The target is a DUF424 family protein from Methanogenium.

Target sequence: MYMKIHRYSGVGHIVAVCDTELLNTTLTDEDLTIHVNEGFYGTTQCTDDEVKDAIMHASNCNLIGKKAIRIAIECGILDKNGYMMIGDVPHAQIYRT

Starting minibinder sequence: MEDMIKAAEMILKKYEKEKSKEAIKIKKKLREIIKLLKERDVKKAKKAAKELKKMVEKEPKEEREKFAVPGQFAIDVILYLRKLEQ

Folding the sequences together gives this model.
């Protein structure tokens, strides 16, 4: 999985995670076109354990892909019904400010 | 909805010292989105988020990377508000 941590001094951070096959692809859902942007999700591959550690300590998470969502549910930070679909791709936004 | 307002405020703070024309336009659009979310005007907030998405997408690659966070926030607002309209 790709992961990037966006830090904001004094106010928290966002952990962005995407499944490996999704980076720089374009997803379409109805009239909405969504690019899985490497500037947001990053180009650094991380292990499952590295992702688990990062999302468990994150103030905010942005997750896209079946594997990323499964890991978040297994970690207990995302309810099994707490994600949405972009076409066939699950996505979740967890904002804890 | 309150979480999204707070996220937008965090993003504004991250870019508060950015003075480029692009940054000024992006920050202005973020403030518009915050106002519309506070008013619970779902249709106008979604339209403003679509405008923010386009603003970031039209930039050269370096600027799209610099503003990737507000770009993704715009996408997330659109998706959230579509779900509420369902």
């Amino acid at each position: 999985m790709y992961m990037k941590i966006h830090r904001y001094s004094g106010v928290g951070h966002i952990v962005a995670v995407c499944d490996t096959e999704l980076l720089n692809t374009t997803l379409t859902d109805e009239d909405l076109t969504i690019h899985v942007n490497e500037g947001f999700y990053g180009t650094t591959q991380c292990t499952d354990d590295e992702v688990k550690d990062a999302i468990m300590h994150a103030s905010n998470c942005n997750l896209i892909g079946k594997k990323a969502i499964r890991i978040a549910i297994e970690c207990g930070i995302l309810d099994k019904n707490g994600y949405m679909m972009i076409g066939d791709v699950p996505h979740a936004q967890i904002y804890r400010t | 909805m309150e979480d999204m307002i707070k996220a937008a405020e965090m993003i504004l703070k991250k870019y508060e010292k950015e003075k480029s024309k692009e940054a000024i336009k992006i920050k202005k659009k973020l403030r518009e989105i915050i106002k519309l979310l506070k008013e619970r005007d779902v249709k106008k907030a979604k339209k403003a988020a679509k405008e923010l998405k386009k603003m970031v997408e039209k930039e050269p690659k370096e600027e799209r990377e610099k503003f990737a966070v507000p770009g993704q926030f715009a996408i997330d607002v659109i998706l959230y508000l579509r779900k509420l309209e369902q």

All structures here were computed, and each reported effect rests on how a prediction model judged the interface, not on a measurement.

## Step 1: D76->N

The replacement D76->N, in binder helix 4, came out ahead of the starting design in the prediction. The aspartate had hydrogen-bonded to target N62 and H91 while resting against Q93. The asparagine kept the N62 bond and exchanged H91 for Q93 as a bonding partner. An amide is about the size of a carboxylate but is neutral and can donate as well as accept hydrogen bonds, which may suit these polar strand residues. Binder K50 also gained a salt bridge to target D31. This design became the incumbent, the best so far and the basis for further replacements.

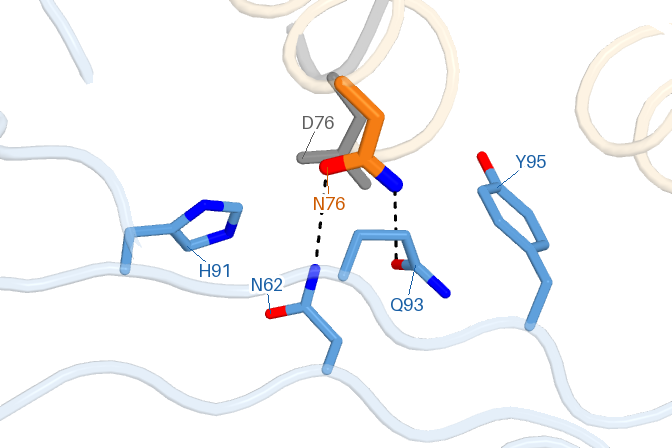
D76->N with target N62, H91, Q93 and Y95, showing the old side chain in gray, the new one in orange and target residues in blue. In every panel, a dashed line is a polar contact in that particular model; the text goes by what most predictions agree on, which may be fewer bonds.

## Step 2: D3->K and A68->P

Together, D3->K in helix 1 and A68->P in helix 4 underperformed in silico. The lysine kept the contact with target Y95 and added a hydrogen bond to its backbone. The proline touched target G39 and F40, as alanine had, and also H6, while binder E65 lost touch with G39. Proline lacks a backbone NH and may have strained the helix, but the two effects could not be separated. Neither was kept.

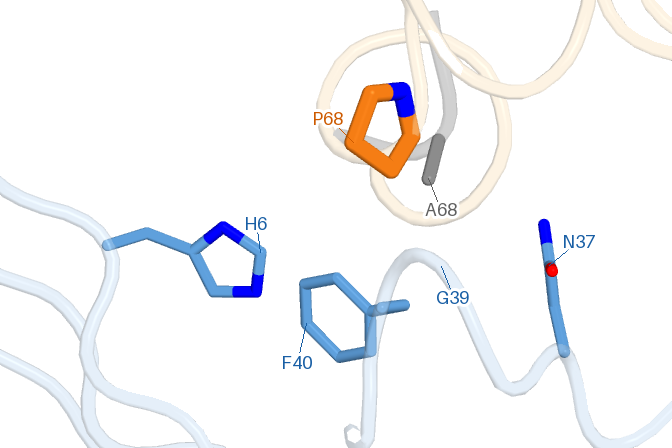
A68->P with target H6, N37, G39 and F40.

## Step 3: K14->A and I78->Y

Combining K14->A in helix 1 with I78->Y in helix 4 was expected to give a stronger binder. Alanine still met target Y8. The tyrosine kept isoleucine's contact with target L32, and also lay against and hydrogen-bonded to D31. Binder K50 and R82 made new polar contacts with D31, though L79 lost target I34. A ring with a hydroxyl plausibly suits a leucine next to an aspartate, but the alanine may have contributed too. Both entered the incumbent.

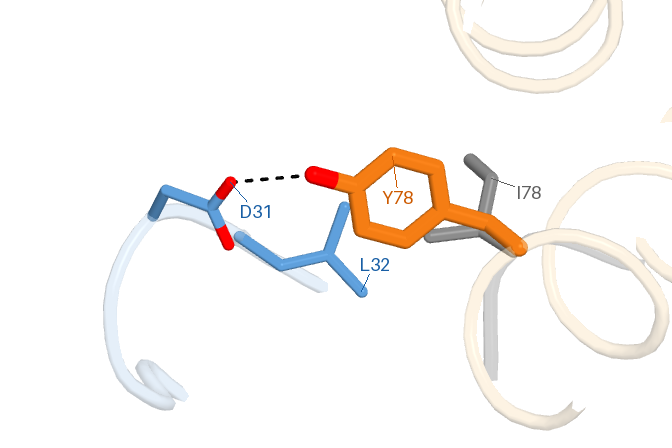
I78->Y with target D31 and L32.

## Step 4: E57->R and E65->V

The pair E57->R in helix 3 and E65->V in helix 4 came out behind in the prediction. E57 had only grazed target T33, whereas arginine reached H35. Valine preserved the contact with target G39 and removed a negative charge near E38. Both changes looked harmless or useful, so the contacts did not explain the result. The incumbent stayed.

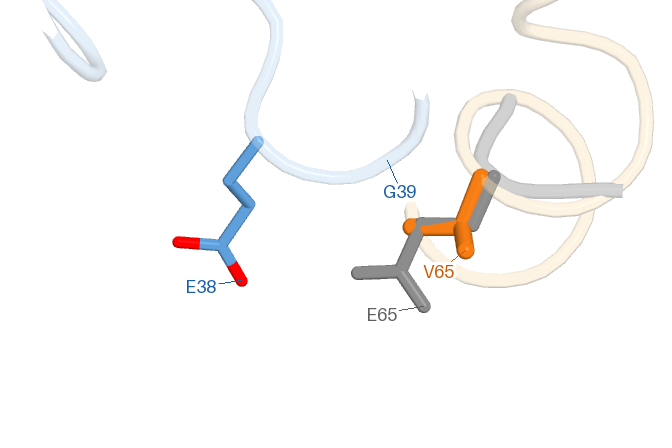
E65->V with target E38 and G39.

## Step 5: Q72->S and Y78->M

Q72->S and Y78->M, both in helix 4, were predicted to be severely damaging as a pair. Glutamine had lain against target F40 and N62. Serine still touched F40 and hydrogen-bonded to N62, but binder N76 lost its own bond to N62. Methionine retained target L32 and gave up D31. Binder K50 also lost its bond to the D31 backbone, and A68 lost target G39. With two polar sites disturbed, either replacement could have been responsible, and both were discarded.

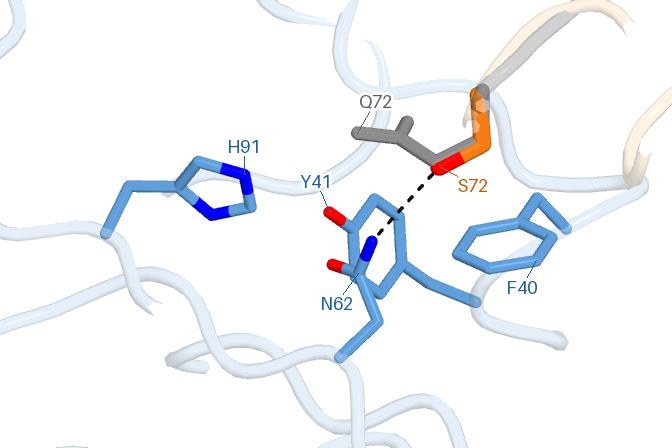
Q72->S with target F40, Y41, N62 and H91.

## Step 6: Y15->F

Y15->F, in helix 1, was tolerated in the prediction, with no clear gain. Tyrosine had only brushed target Y8. Phenylalanine sat against it more firmly, and binder L79 regained target I34. The hydroxyl seemed dispensable, but the incumbent was left as it was.

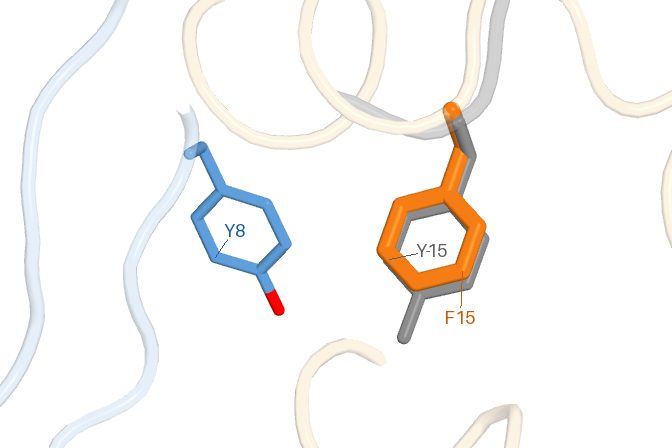
Y15->F with target Y8.

## Step 7: A7->V and Y78->H

A7->V in helix 1 with Y78->H in helix 4 was expected to hurt. Valine turned a marginal contact with target Y95 into a fuller one. Histidine kept the hydrogen bond to target D31 and the contact with L32, but no longer lay against D31. Elsewhere, binder N76 gained a bond to target H91 and E65 lost G39. The smaller ring may have fitted less well, or valine may have been the problem. Neither was carried forward.

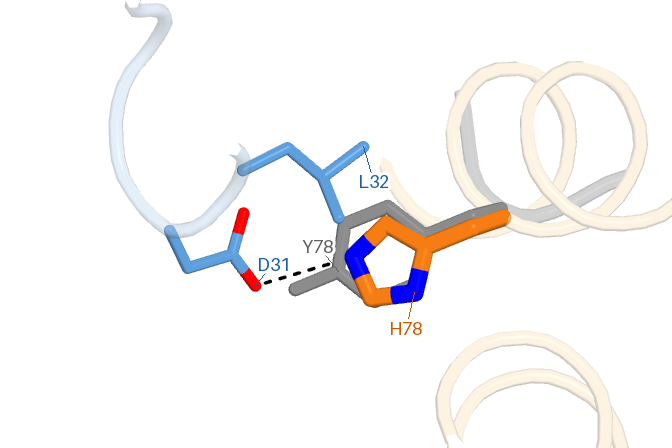
Y78->H with target D31 and L32.

## Step 8: K50->F and E65->D

With K50->F in helix 3 and E65->D in helix 4, the design outperformed the incumbent in silico. Position 50 traded a salt bridge and backbone hydrogen bond to target D31 for a nonpolar contact with L32. Aspartate, like glutamate, touched target G39 and remained near the like charge of E38. Binder Y78 and R82 already engaged D31, so the lysine may have been redundant, but the gain could not be assigned to either replacement. Both joined the incumbent.

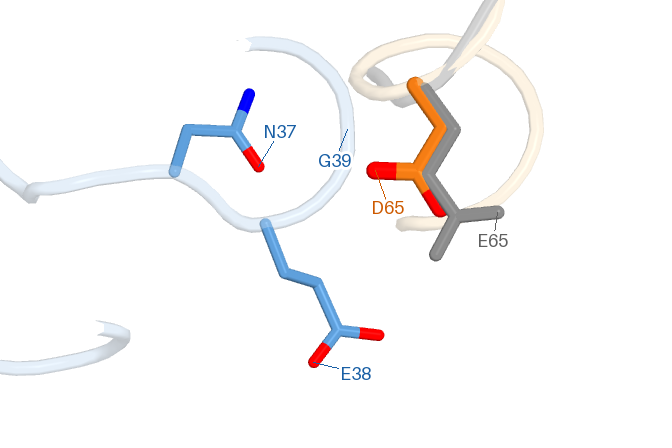
E65->D with target N37, E38 and G39.

## Step 9: Y15->F and G71->Q

Y15->F in helix 1, now with G71->Q in helix 4, came out level in the prediction. Phenylalanine again settled against target Y8. Glycine had made no lasting target contact, and glutamine only skimmed N37, apparently too lightly to matter. The pair was not adopted.

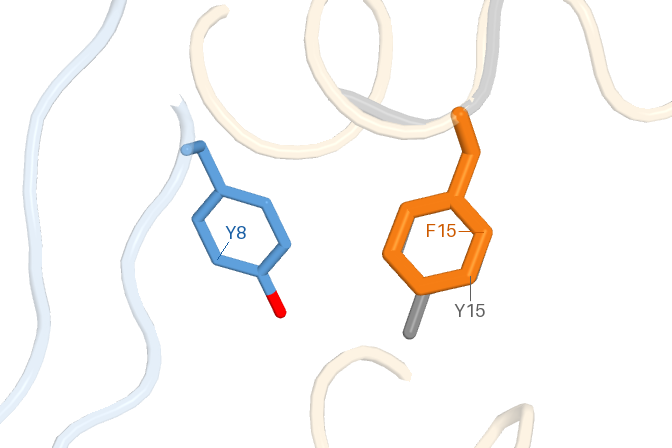
Y15->F with target Y8.

## Step 10: Y15->F and S20->T

Pairing Y15->F in helix 1 with S20->T in a binder loop was expected neither to help nor to hurt. The ring made the same closer contact with target Y8, while neither serine nor threonine engaged the target. Firmer contact at this spot again brought no visible benefit, and the incumbent stood.

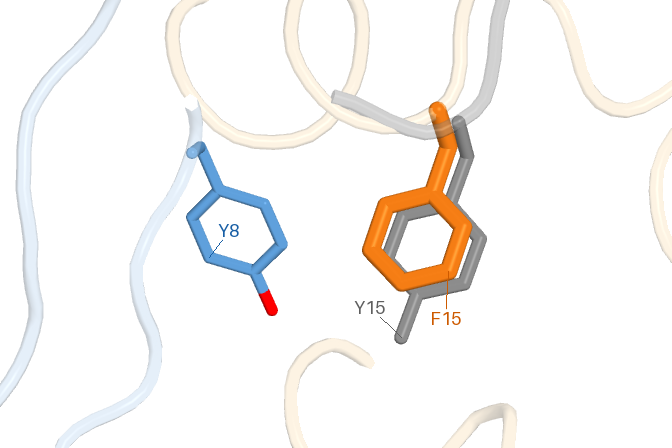
Y15->F with target Y8.

## Step 11: A7->V and Y15->I

The helix 1 replacements A7->V and Y15->I were expected to make a weaker binder. Alanine by now rested against target Y95, as did valine, while isoleucine lost the faint contact with Y8. Binder M10 and V69 gained target Y8 and L79 gained M84, but Q72 lost N62 and K83 lost M84. Valine had now appeared in two unfavorable pairs, perhaps because its branched side chain suits helices poorly, though it was never tested alone. Both replacements were dropped.

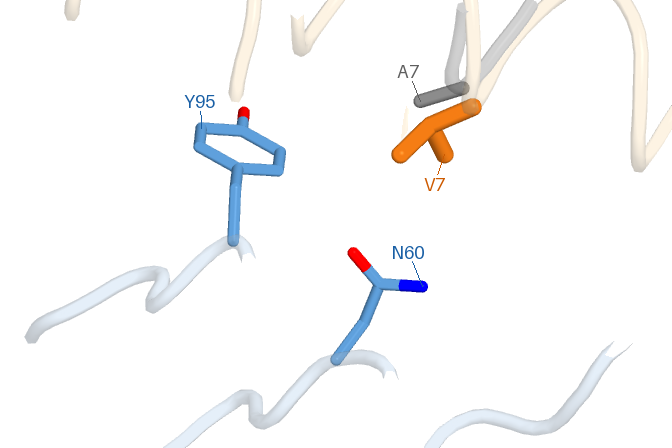
A7->V with target N60 and Y95.

## Step 12: K61->S and Q72->A

K61->S and Q72->A, both in helix 4, came out far behind in the prediction. Serine gave up the salt bridge to target E38, and alanine kept F40 but no longer reached N62. Binder N76 lost its hydrogen bonds to target N62 and Q93, bonding to Y95 instead, and F50 lost L32. As in step 5, shortening residue 72 coincided with disruption at N76, suggesting that glutamine supports its neighbor one turn along the helix. The lost salt bridge may also have mattered. The incumbent was retained.

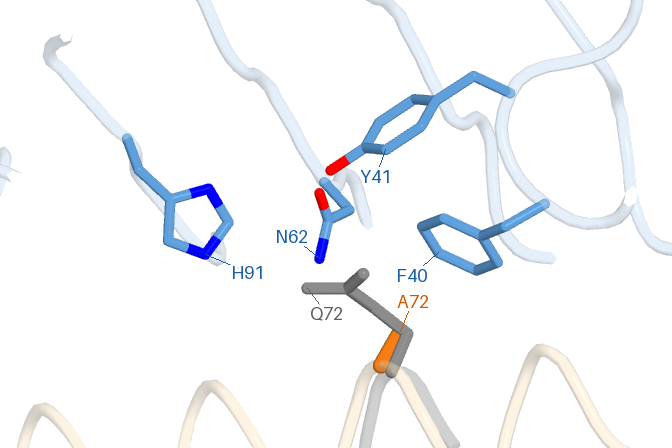
Q72->A with target F40, Y41, N62 and H91.

## Step 13: P70->I

P70->I, in helix 4, made no appreciable difference in silico. Neither residue had a lasting contact with the target. Removing a proline can relax a helix, but no interface benefit appeared, and the proline stayed.

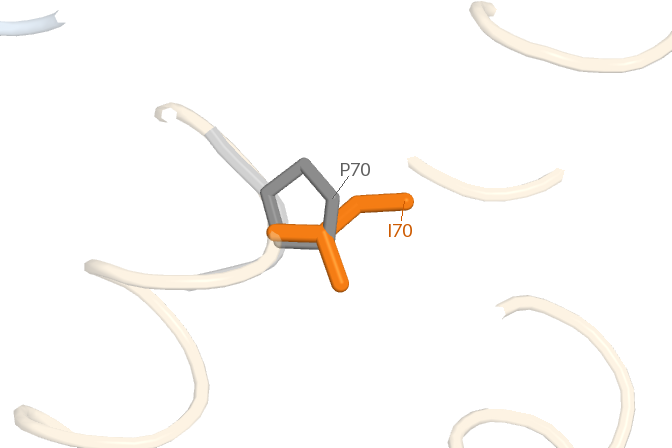
P70->I, with no target residue close enough to be drawn.

## Step 14: A7->S and S20->T

A7->S in helix 1 and S20->T in the loop were predicted to be tolerated, without improving on the incumbent. Serine touched target Y95 as alanine had, and position 20 stayed clear of the target. This was consistent with position 7 accepting a small side chain, polar or not. Neither was kept.

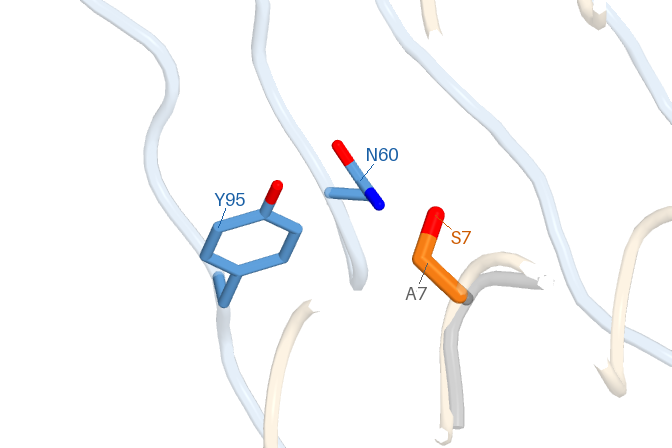
A7->S with target N60 and Y95.

## Step 15: I34->V

I34->V, in binder helix 2, left the prediction essentially unchanged. This residue, distinct from the target's own I34, made no persistent target contact in either form. Trimming a methyl group there probably had little bearing on the interface, and isoleucine was retained.

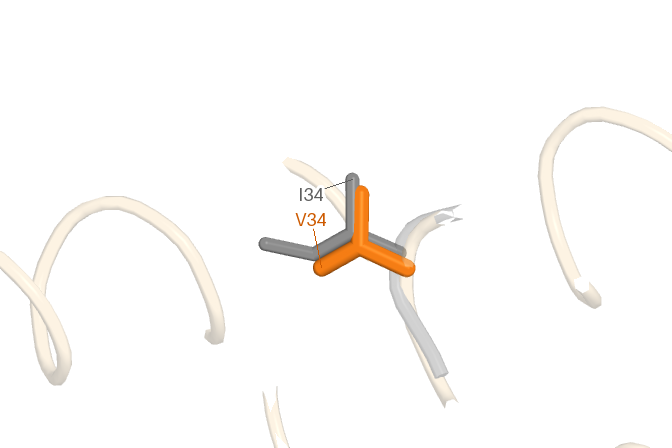
Binder I34->V, with no target residue near enough to be drawn.

## Step 16: F50->H

F50->H, in helix 3, performed about as well as the incumbent in silico. Histidine lost the contact with target L32, and binder Y78 stopped lying against D31. Neither contact therefore seemed essential. The gain in step 8 may have owed more to removing lysine, or to D65, than to the phenyl ring. F50 stayed.

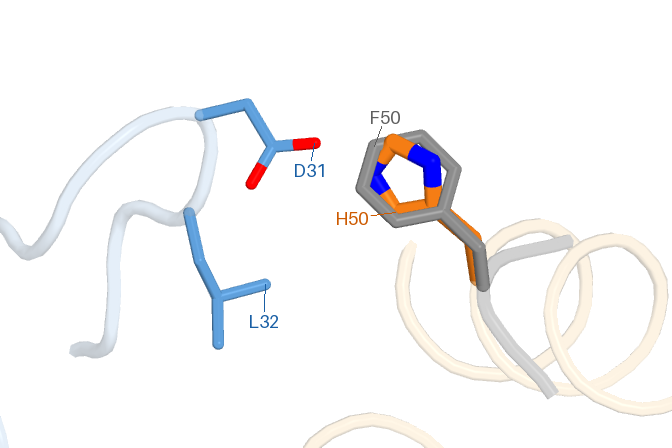
F50->H with target D31 and L32.

## Step 17: L79->M

The prediction for L79->M, in helix 4, was neutral. Methionine preserved leucine's contacts with target L32 and I86 and extended to H91, while binder F50 lost L32. This nonpolar patch appeared to accept either hydrophobic side chain, and leucine remained.

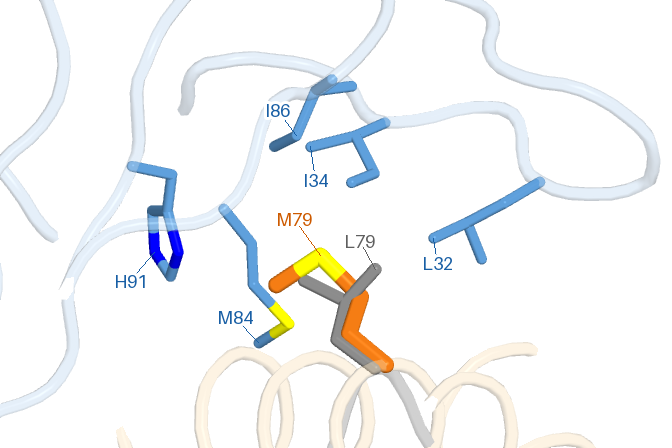
L79->M with target L32, I34, M84, I86 and H91.

## Step 18: K83->M

K83->M, in helix 4, came out even with the incumbent in the prediction. Both side chains rested against target M84, suggesting that lysine's hydrocarbon stem supplied the contact and its charge mattered little. The replacement was not taken up.

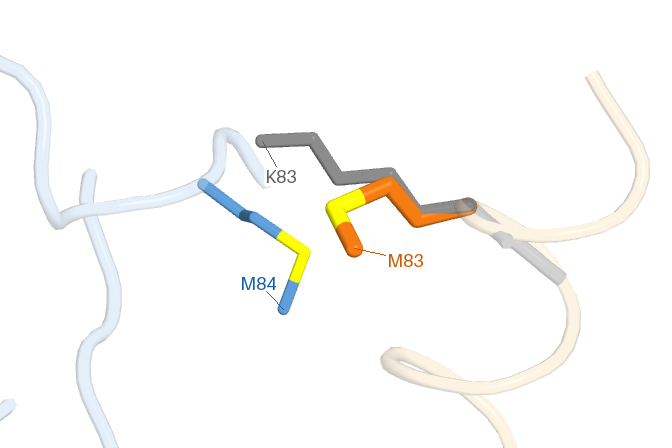
K83->M with target M84.

## Step 19: V69->Y and N76->T

V69->Y with N76->T, both in helix 4, underperformed by a wide margin in silico. Valine had nestled against target H6 and F40, whereas tyrosine met Y8 and I14 instead. Threonine lost the hydrogen bonds to target N62 and Q93 and only grazed M84, H91 and Q93. Binder M10, F50 and A68 also lost contacts. The ring may have been too bulky for valine's place, and threonine's polar reach too short, though their effects were not separated. Both were discarded.

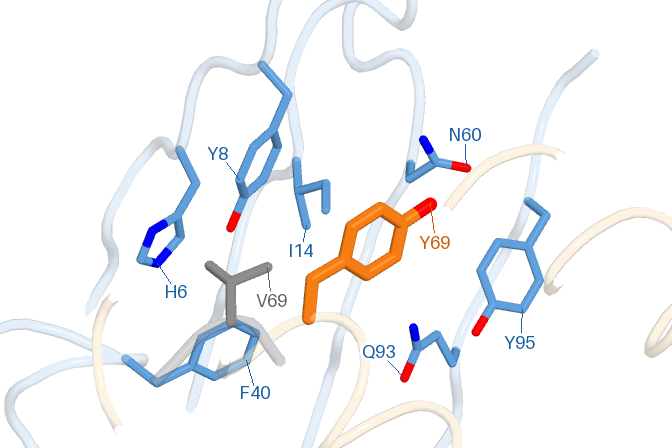
V69->Y with target H6, Y8, I14, F40, N60, Q93 and Y95.

## The resulting design

The best design overall was the incumbent from step 8, carrying K14->A, K50->F, E65->D, N in place of D76, and I78->Y. It came out far ahead of the starting design in the prediction, with a confidently modelled interface.

Final sequence: MEDMIKAAEMILKAYEKEKSKEAIKIKKKLREIIKLLKERDVKKAKKAAFELKKMVEKEPKEERDKFAVPGQFAINVYLYLRKLEQ

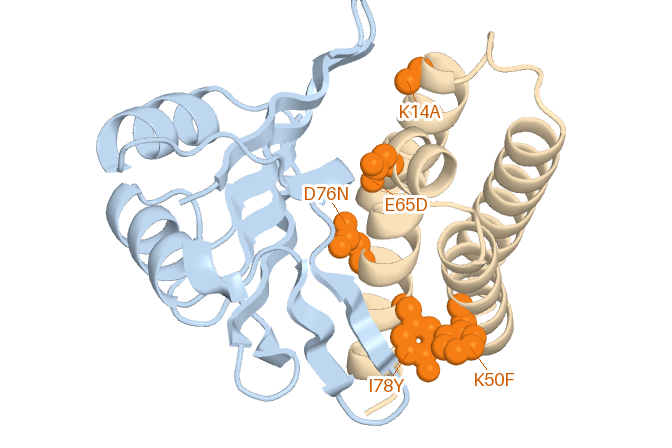
The final complex, with the target in pale blue, the binder in pale orange and side chains that differ from the start as orange spheres.

## What the predictions favor

Binder helix 4 carried most of the modelled interface. The predictions favored asparagine at 76, bonding to target N62 and Q93, which was the only gain traced to a single replacement. They also favored keeping glutamine at 72, against target F40 and N62. All three large setbacks lost the hydrogen bond between binder position 76 and target N62, although each involved two replacements.

Around target D29 to L32, the favored arrangement had tyrosine at 78 to meet both D31 and L32, with R82 forming salt bridges to D29, E30 and D31. Position 79 took leucine or methionine against target L32 and I86, and position 50 took phenylalanine or histidine. At the other end of helix 4, the best design kept compact A68 and V69 against target F40, and K61 paired with E38. Binder D65 was accommodated despite its like charge near E38.

Helix 1 added contacts with target Y8, V11, I14 and Y95, and tolerated alanine or serine at 7 and tyrosine or phenylalanine at 15. Replacements away from the target offered no predicted gain.

The predictions argued against shortening Q72 or giving up the hydrogen bonds of N76. On evidence from paired replacements only, they also cautioned against proline at 68, tyrosine at 69, valine at 7, and methionine or histidine at 78.